Biochemist: This site on an iron-sulfur cluster assembly accessory protein from Cytophagales mixes greasy side chains, charges and exposed backbone. How does a binder cover it without stranding polar groups away from water?

The target sequence: MFENLHPVTISARAAEEIQKTMKTKNIPAGYGLRVGVKGGGCGGVSLLIGFDKPKNSDLIYTISDIPVLVDKKHTLYVMGKEVDYYEGEDANGFVFVEPINQIPKEPV

The starting 88-residue minibinder: SEIAEEIAKILGLKPVKTKIEQIEEDRFEVTLIVKNTKRNRKLIEKRAKKSIYVFDAGNERYNHHPQAEVKEGKDYIEVTFIVVKLPQ

Structure prediction before any mutation:
Amino acid sequence: MFENLHPVTISARAAEEIQKTMKTKNIPAGYGLRVGVKGGGCGGVSLLIGFDKPKNSDLIYTISDIPVLVDKKHTLYVMGKEVDYYEGEDANGFVFVEPINQIPKEPV
Amino acid sequence: SEIAEEIAKILGLKPVKTKIEQIEEDRFEVTLIVKNTKRNRKLIEKRAKKSIYVFDAGNERYNHHPQAEVKEGKDYIEVTFIVVKLPQ
Repeated sequence: MFENLHPVTISARAAEEIQKTMKTKNIPAGYGLRVGVKGGGCGGVSLLIGFDKPKNSDLIYTISDIPVLVDKKHTLYVMGKEVDYYEGEDANGFVFVEPINQIPKEPV
Repeated sequence: SEIAEEIAKILGLKPVKTKIEQIEEDRFEVTLIVKNTKRNRKLIEKRAKKSIYVFDAGNERYNHHPQAEVKEGKDYIEVTFIVVKLPQ
């Protein structure tokens, strides 16, 4: 049941940046993109990404040829998030968004 | 440490203090403590949250996880993030 669950998705924009990094920085075969959390409890958590080796506790699946690694204990915190890449003159980098409700980018 | 110093240079930060804690065999928690200035706040927003940087420190290779915890105090900002060792 959990093997068919993809708690985290990656936008096309973010996938391009991740694929570029994996190729240009020679990320080793067998490594993937870890989507995880830092912190916990009532104070909340921060979502993290980075390259890492698979662990036995990981849920592993592939998006756009990127192996995605999510520790099963983190699935509840990352469920329904999408990794996106925001790029502009004043804002840049990887962000987490909700795929169902796209965040408006125009000012009110 | 060499890890904290190298990633600080890549991020363009000059910390007054660094902390490093090994969480797992290949996994480190790095804290950079910098003065709370407008310039450093902008650098943290621009560089610490930008891309996944791959770098060398000593004879080992690492990547940092760009999403950082930022604790802003009156005089200092603490930037904490994960660094993971990569094979050669």

Structural biologist: It begins with a strand against target I49 through F51 and salt bridges nearby. All structures and binding outcomes here are computer predictions, with nothing measured. Each candidate mutates the running best, initially this starting binder.

Biochemist: What does N63F do?

Structural biologist: Binder N63 rests against target F51 and hydrogen-bonds to its backbone. The mutation is predicted to impair binding severely. No reliable pose emerges, but phenylalanine cannot make that side-chain bond and may be too bulky.

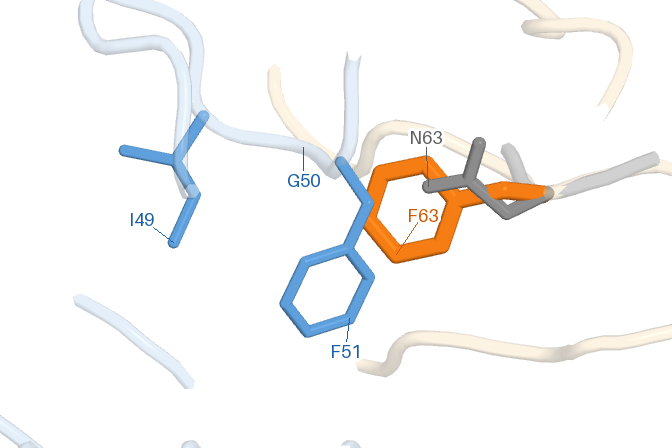
N63F is overlaid on the earlier pose, with the old side chain gray, the new one orange, and target I49, G50 and F51 blue. The close-ups each come from a single predicted structure, whose polar contacts are dashed; the description keeps to bonds found in a majority of the models.

Biochemist: And E29R, V54L and R61E together?

Structural biologist: On the binder's strands, E29 pairs with target K38, V54 touches target K25, and R61 hydrogen-bonds to the target backbone at K25 and N26. Predicted binding is much weaker, with no dependable pose. Either charge reversal could be responsible, as could the larger leucine.

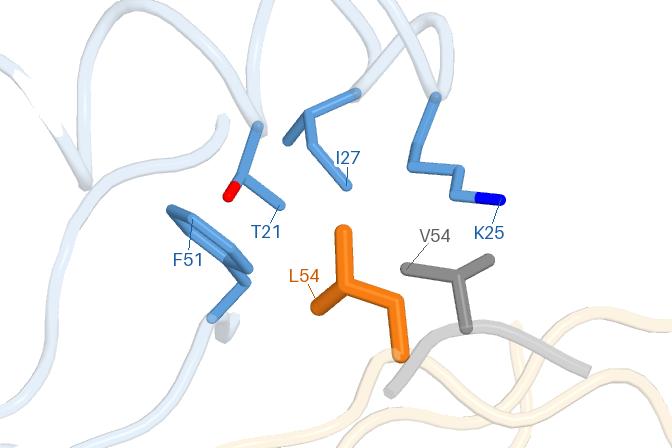
V54L is overlaid on the earlier pose near target T21, K25, I27 and F51.

Biochemist: What about R61N, P66E and E69K?

Structural biologist: Binder R61 makes those backbone bonds, P66 touches target I49, and E69 pairs with target K38. The predicted loss is large, and the binder's placement is uncertain. Asparagine may fall short of the backbone, while lysine may repel target K38.

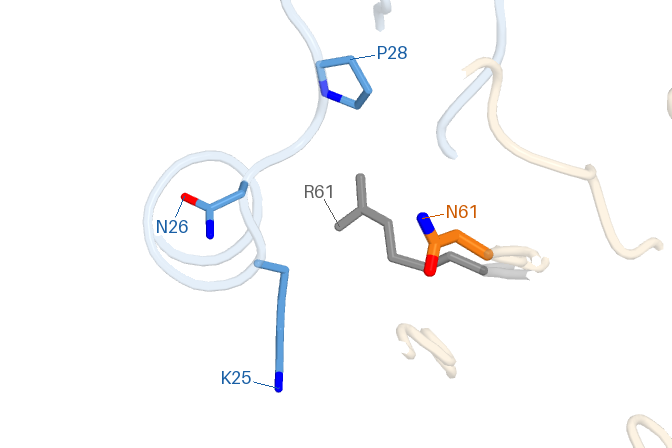
R61N is overlaid on the earlier pose near target K25, N26 and P28.

Biochemist: How do R27K and E29Y fare?

Structural biologist: Binder R27 forms a salt bridge with target D52, near target R34, while E29 bridges to target K38. Predicted binding is greatly reduced, leaving no trustworthy geometry. Lysine keeps the charge but alters the reach, and tyrosine is neutral, so both bridges may suffer.

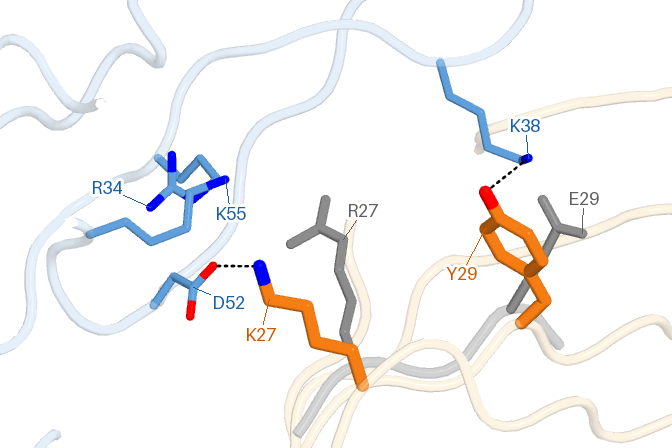
R27K and E29Y appear with target R34, K38, D52 and K55.

Biochemist: What happens with K49A, V84E and L86Y?

Structural biologist: Binder K49 grazes target N92 through F94, V84 grazes target F51 and D52, and L86 leans on target Y31. This is a large predicted loss without a settled pose. Glutamate near target D52 might be unfavorable, but no mutation is isolated.

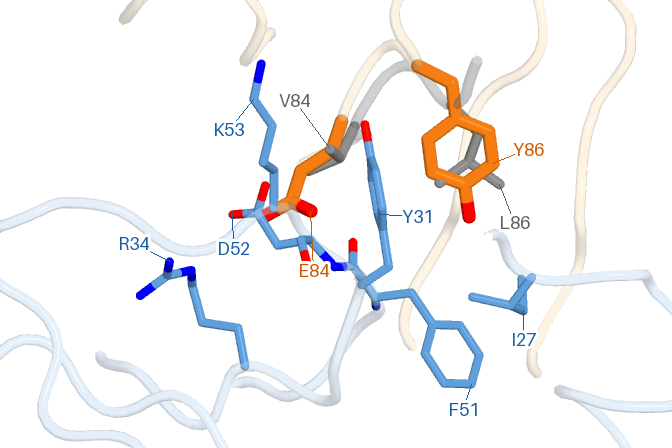
L86Y and V84E are overlaid on the earlier pose near target Y31, F51 and D52.

Biochemist: And R61Y alone?

Structural biologist: It replaces the arginine that reaches the backbone of target K25 and N26. Predicted binding is far weaker, and the complex cannot be placed reliably. That backbone probably favors a long, flexible hydrogen-bond donor, consistent with the glutamate and asparagine candidates.

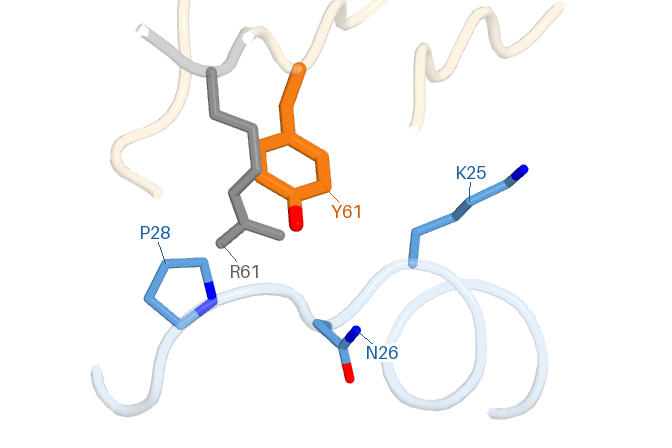
R61Y appears with target K25, N26 and P28.

Biochemist: What does N63D do?

Structural biologist: It swaps the amide bonded to target F51's backbone for a similarly sized carboxylate. Predicted binding is reduced. D63 keeps both the packing and a modelled hydrogen bond, and binder K50 gains a backbone bond with target F94, so the contacts don't explain it. Partly burying a charge may be costly.

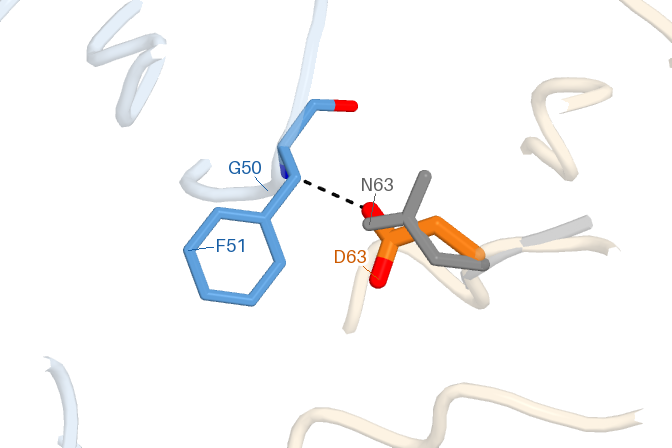
N63D appears with target G50 and F51.

Biochemist: Suppose I52V, R61L and N63D come together?

Structural biologist: Binder I52 nestles among target I49, F51 and F94, while R61 and N63 bond to target backbone. The combination is predicted to impair binding greatly, and yields no credible pose. Valine may underfill the hydrophobic patch, leucine's side chain cannot hydrogen-bond, and N63D is already unfavorable alone.

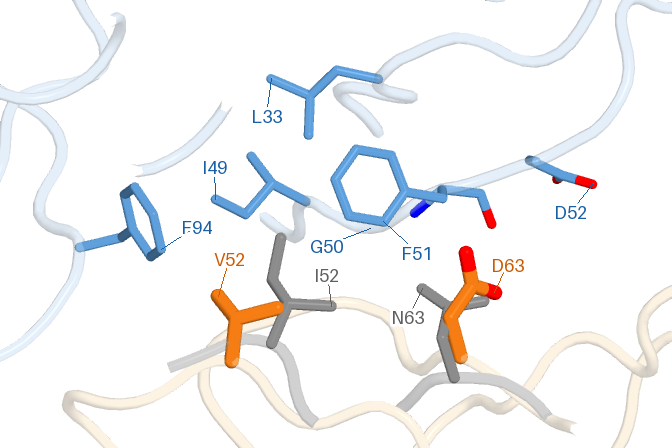
I52V and N63D are overlaid on the earlier pose near target I49, F51 and F94.

Biochemist: What about H65F?

Structural biologist: Binder H65 shares a strand with N63 and lies against target I49 and G50. The predicted gain is large, making this the running best. F65 keeps those contacts and adds target R34 and L48. Because glycine has no side chain, a nonpolar ring can probably settle closely over the target strand there.

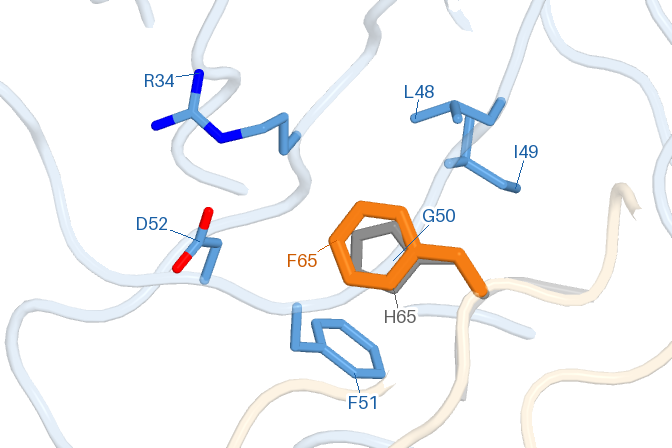
H65F appears with target R34 and L48 through D52.

Biochemist: How do V54T and K85S fare?

Structural biologist: Binder V54 touches target K25, and K85 only skims target Y31. Predicted binding is much weaker. Both contacts persist, so they offer no explanation. Threonine's hydroxyl might suit the hydrocarbon stem of target K25 poorly.

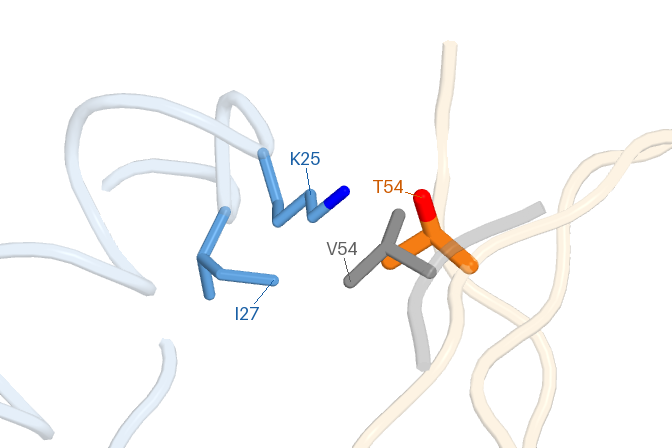
V54T appears with target K25 and I27.

Biochemist: And K50R, P66A and K85Q?

Structural biologist: Binder loop residue K50 now touches target G93 and shares a backbone bond with target F94. Binder P66 and K85 graze target I49 and Y31, respectively. Predicted binding is improved, and all three mutations join the running best. R50 adds packing against target F94, A66 forms a backbone bond with target I49, and Q85 stays peripheral. Binder Q67 also gains a bond to target F94's backbone, though it and F65 lose packing with target L48. Replacing proline frees a backbone NH, a plausible but unisolated cause.

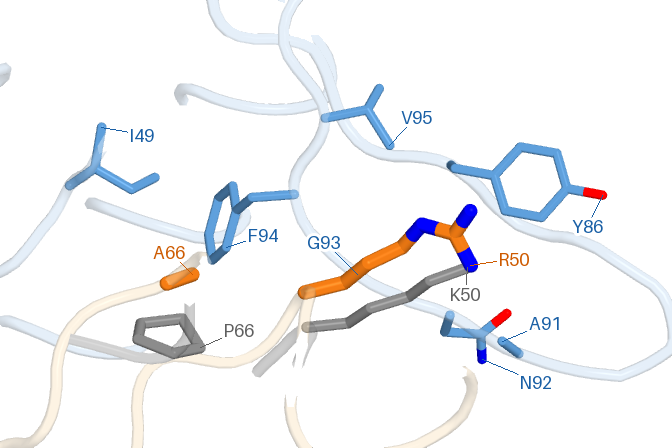
K50R and P66A appear with target I49, G93 and F94.

Biochemist: What happens with K42R, R50L and Q85K?

Structural biologist: Binder R50 lies against target G93 and F94, while K42 and Q85 brush target D90 and Y31, respectively. There is a predicted loss. L50 keeps the backbone bond but shifts its packing from target F94 to N92, R42 has no stable partner, and K85 remains marginal. Losing arginine's reach at 50 may matter.

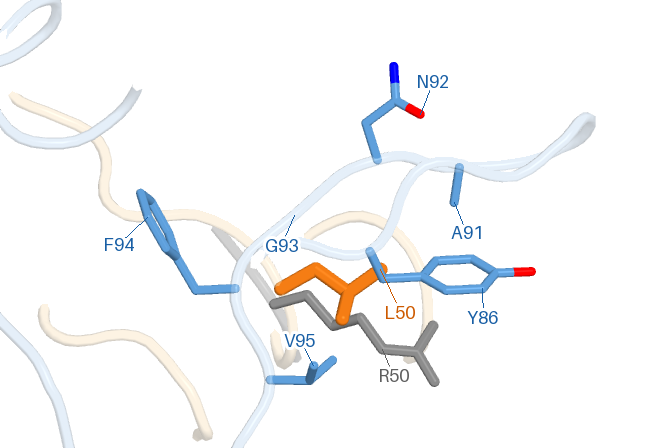
R50L appears with target N92, G93 and F94.

Biochemist: What about R27I with Q67Y?

Structural biologist: Binder R27 pairs with target D52, and Q67 bonds to the target backbone at L47 and F94. Predicted binding is sharply reduced, with no convincing pose. Isoleucine cannot keep the salt bridge, and tyrosine may crowd the loop.

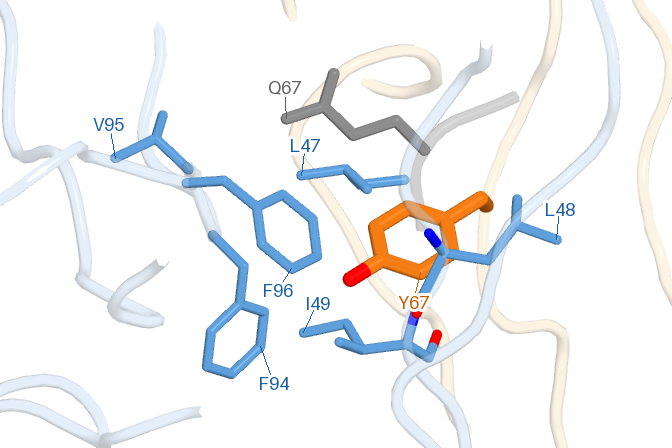
Q67Y is overlaid on the earlier pose near target L47, L48 and F94.

Biochemist: And E45Q with F65W?

Structural biologist: Binder helix residue E45 skims target A91, while F65 covers target R34 and I49 through F51. Predicted binding is stronger, so both enter the running best. W65 touches target R34, L48, I49, G50 and D52, and hydrogen-bonds to target F51's backbone. Indole offers a broad face plus an NH donor, which seems to suit this spot. Q45 makes only glancing contacts, though binder K46 gains bonds to the backbone of target G88 and E89. Binder E24 loses its bridge to target K55.

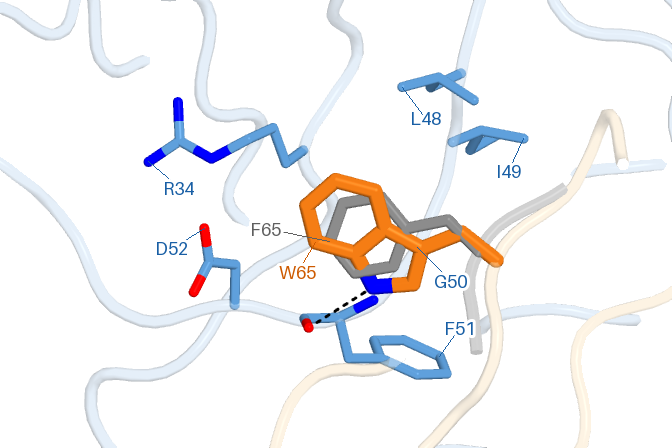
F65W appears with target R34 and L48 through D52.

Biochemist: What does Q67G do?

Structural biologist: It removes the side chain bonded to target F94's backbone. Predicted binding is essentially unchanged, and the running best keeps Q67. G67 merely brushes target L47 and L48. Either the bond contributes little, or shifts such as the restored bridge from binder E24 to target K55 compensate.

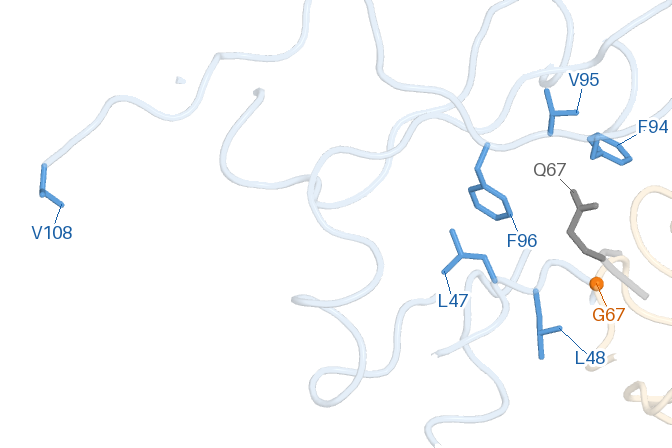
Q67G appears with target L47, L48 and F94.

Biochemist: And W65F alone?

Structural biologist: Binder W65 covers the strand around target G50 and bonds to target F51. The reversal is predicted to impair binding. F65 retains most of the packing but loses that bond and the contact with target D52, while binder K46 releases target G88 and E89. Since Q45 stays, this isolates an advantage for tryptophan, probably from its size and donor.

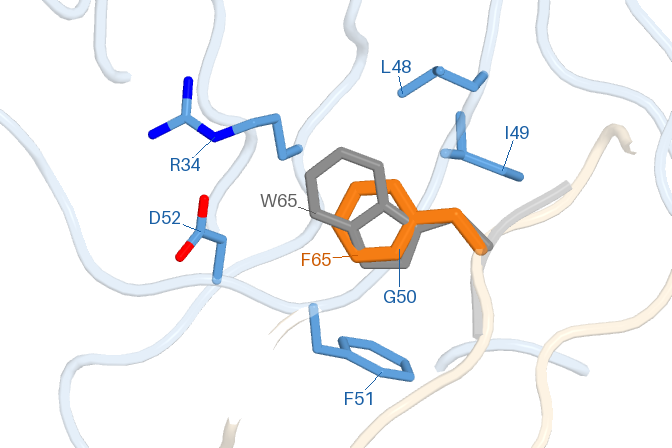
W65F appears with target R34 and L48 through D52.

Biochemist: What if N63V accompanies W65F?

Structural biologist: Both existing side chains hydrogen-bond to target F51's backbone. Predicted binding is weaker. V63 and F65 still touch that residue, but neither bonds to it. W65F alone also brings a loss, so valine's share is unclear.

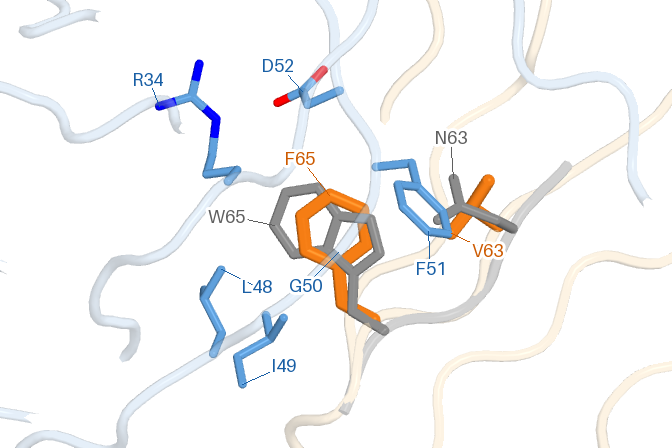
W65F and N63V appear with target R34, G50, F51 and D52.

Biochemist: How do Q45R, K46A and E69K fare?

Structural biologist: Binder Q45 grazes the target loop around D90. Binder K46 touches target A91 and bonds to the target backbone at G88, E89 and N92, while E69 pairs with target K38. The predicted loss is large. R45 gains a salt bridge with target D90, but A46 hardly reaches the loop and K69 has no lasting partner. The lost interactions probably outweigh the new bridge.

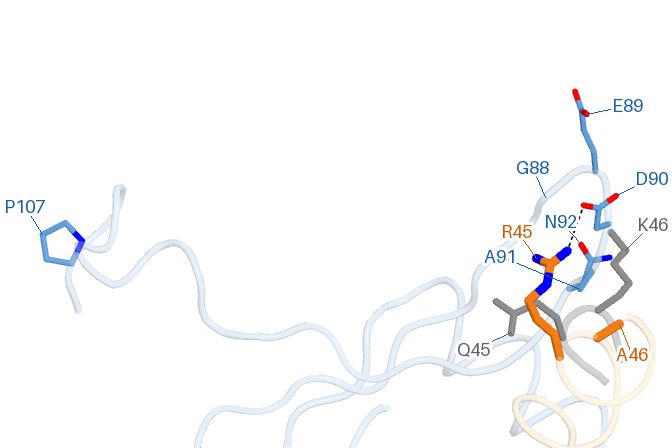
K46A and Q45R appear with target G88 through N92 and P107.

Biochemist: And R50L with A68P?

Structural biologist: Binder R50 now touches target G93, P107 and V108 and bonds to the target backbone at F94, P107 and V108. Binder A68 has no persistent contact. Predicted binding is reduced. L50 touches target N92 and G93 and keeps the F94 bond, but loses the target's tail. P68 stays unengaged, and binder E69 loses its bridge to target K38. Leucine's lack of side-chain donors may contribute, as may proline's rigidity.

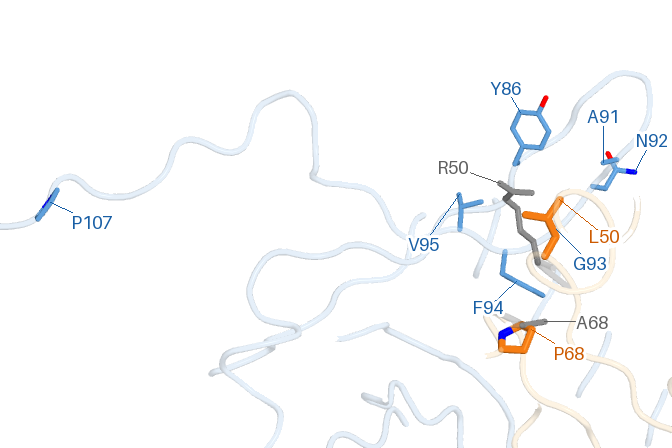
R50L and A68P appear with target N92, G93, F94 and P107.

Biochemist: Which design is best overall?

Structural biologist: The one carrying E45Q, K50R, H65W, P66A and K85Q, whose predicted binding is much stronger than the starting binder's.

Its sequence: SEIAEEIAKILGLKPVKTKIEQIEEDRFEVTLIVKNTKRNRKLIQKRAKRSIYVFDAGNERYNHWAQAEVKEGKDYIEVTFIVVQLPQ

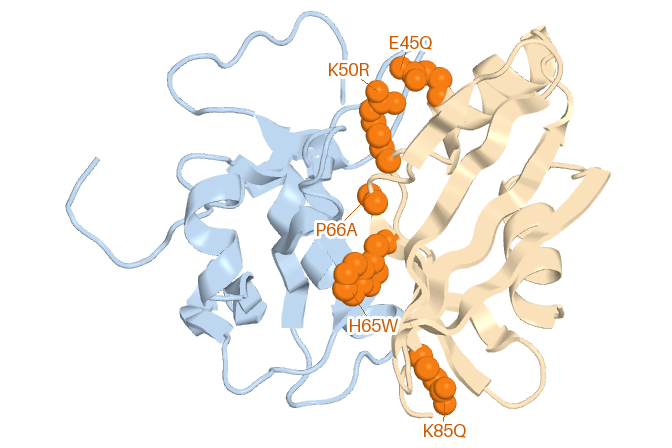
The final complex shows the target in pale blue and the binder in pale orange, with side chains that differ from the start as orange spheres.

Biochemist: So what does this target want from a binder?

Structural biologist: The predictions favor a binder strand that covers target I49 through F51 while satisfying its backbone. The clearest evidence supports a large aromatic at binder position 65, with tryptophan ahead of phenylalanine and phenylalanine ahead of histidine. It also supports a small neutral amide at 63, and arginine at 61 to reach target K25 and N26.

Less certainly, because the mutations come in groups, they favor a free backbone NH at binder position 66, long basic donors at 46 and 50, and hydrophobic residues at 52 and 54. Charges appear best kept complementary, with binder R27 facing target D52 and binder E29 and E69 facing target K38. Binder position 67 tolerates losing its side chain.

On the binder, the predictions argue against a bulky ring or negative charge at 63, replacing R61, and probably leucine at 50 or positive charges facing target K38.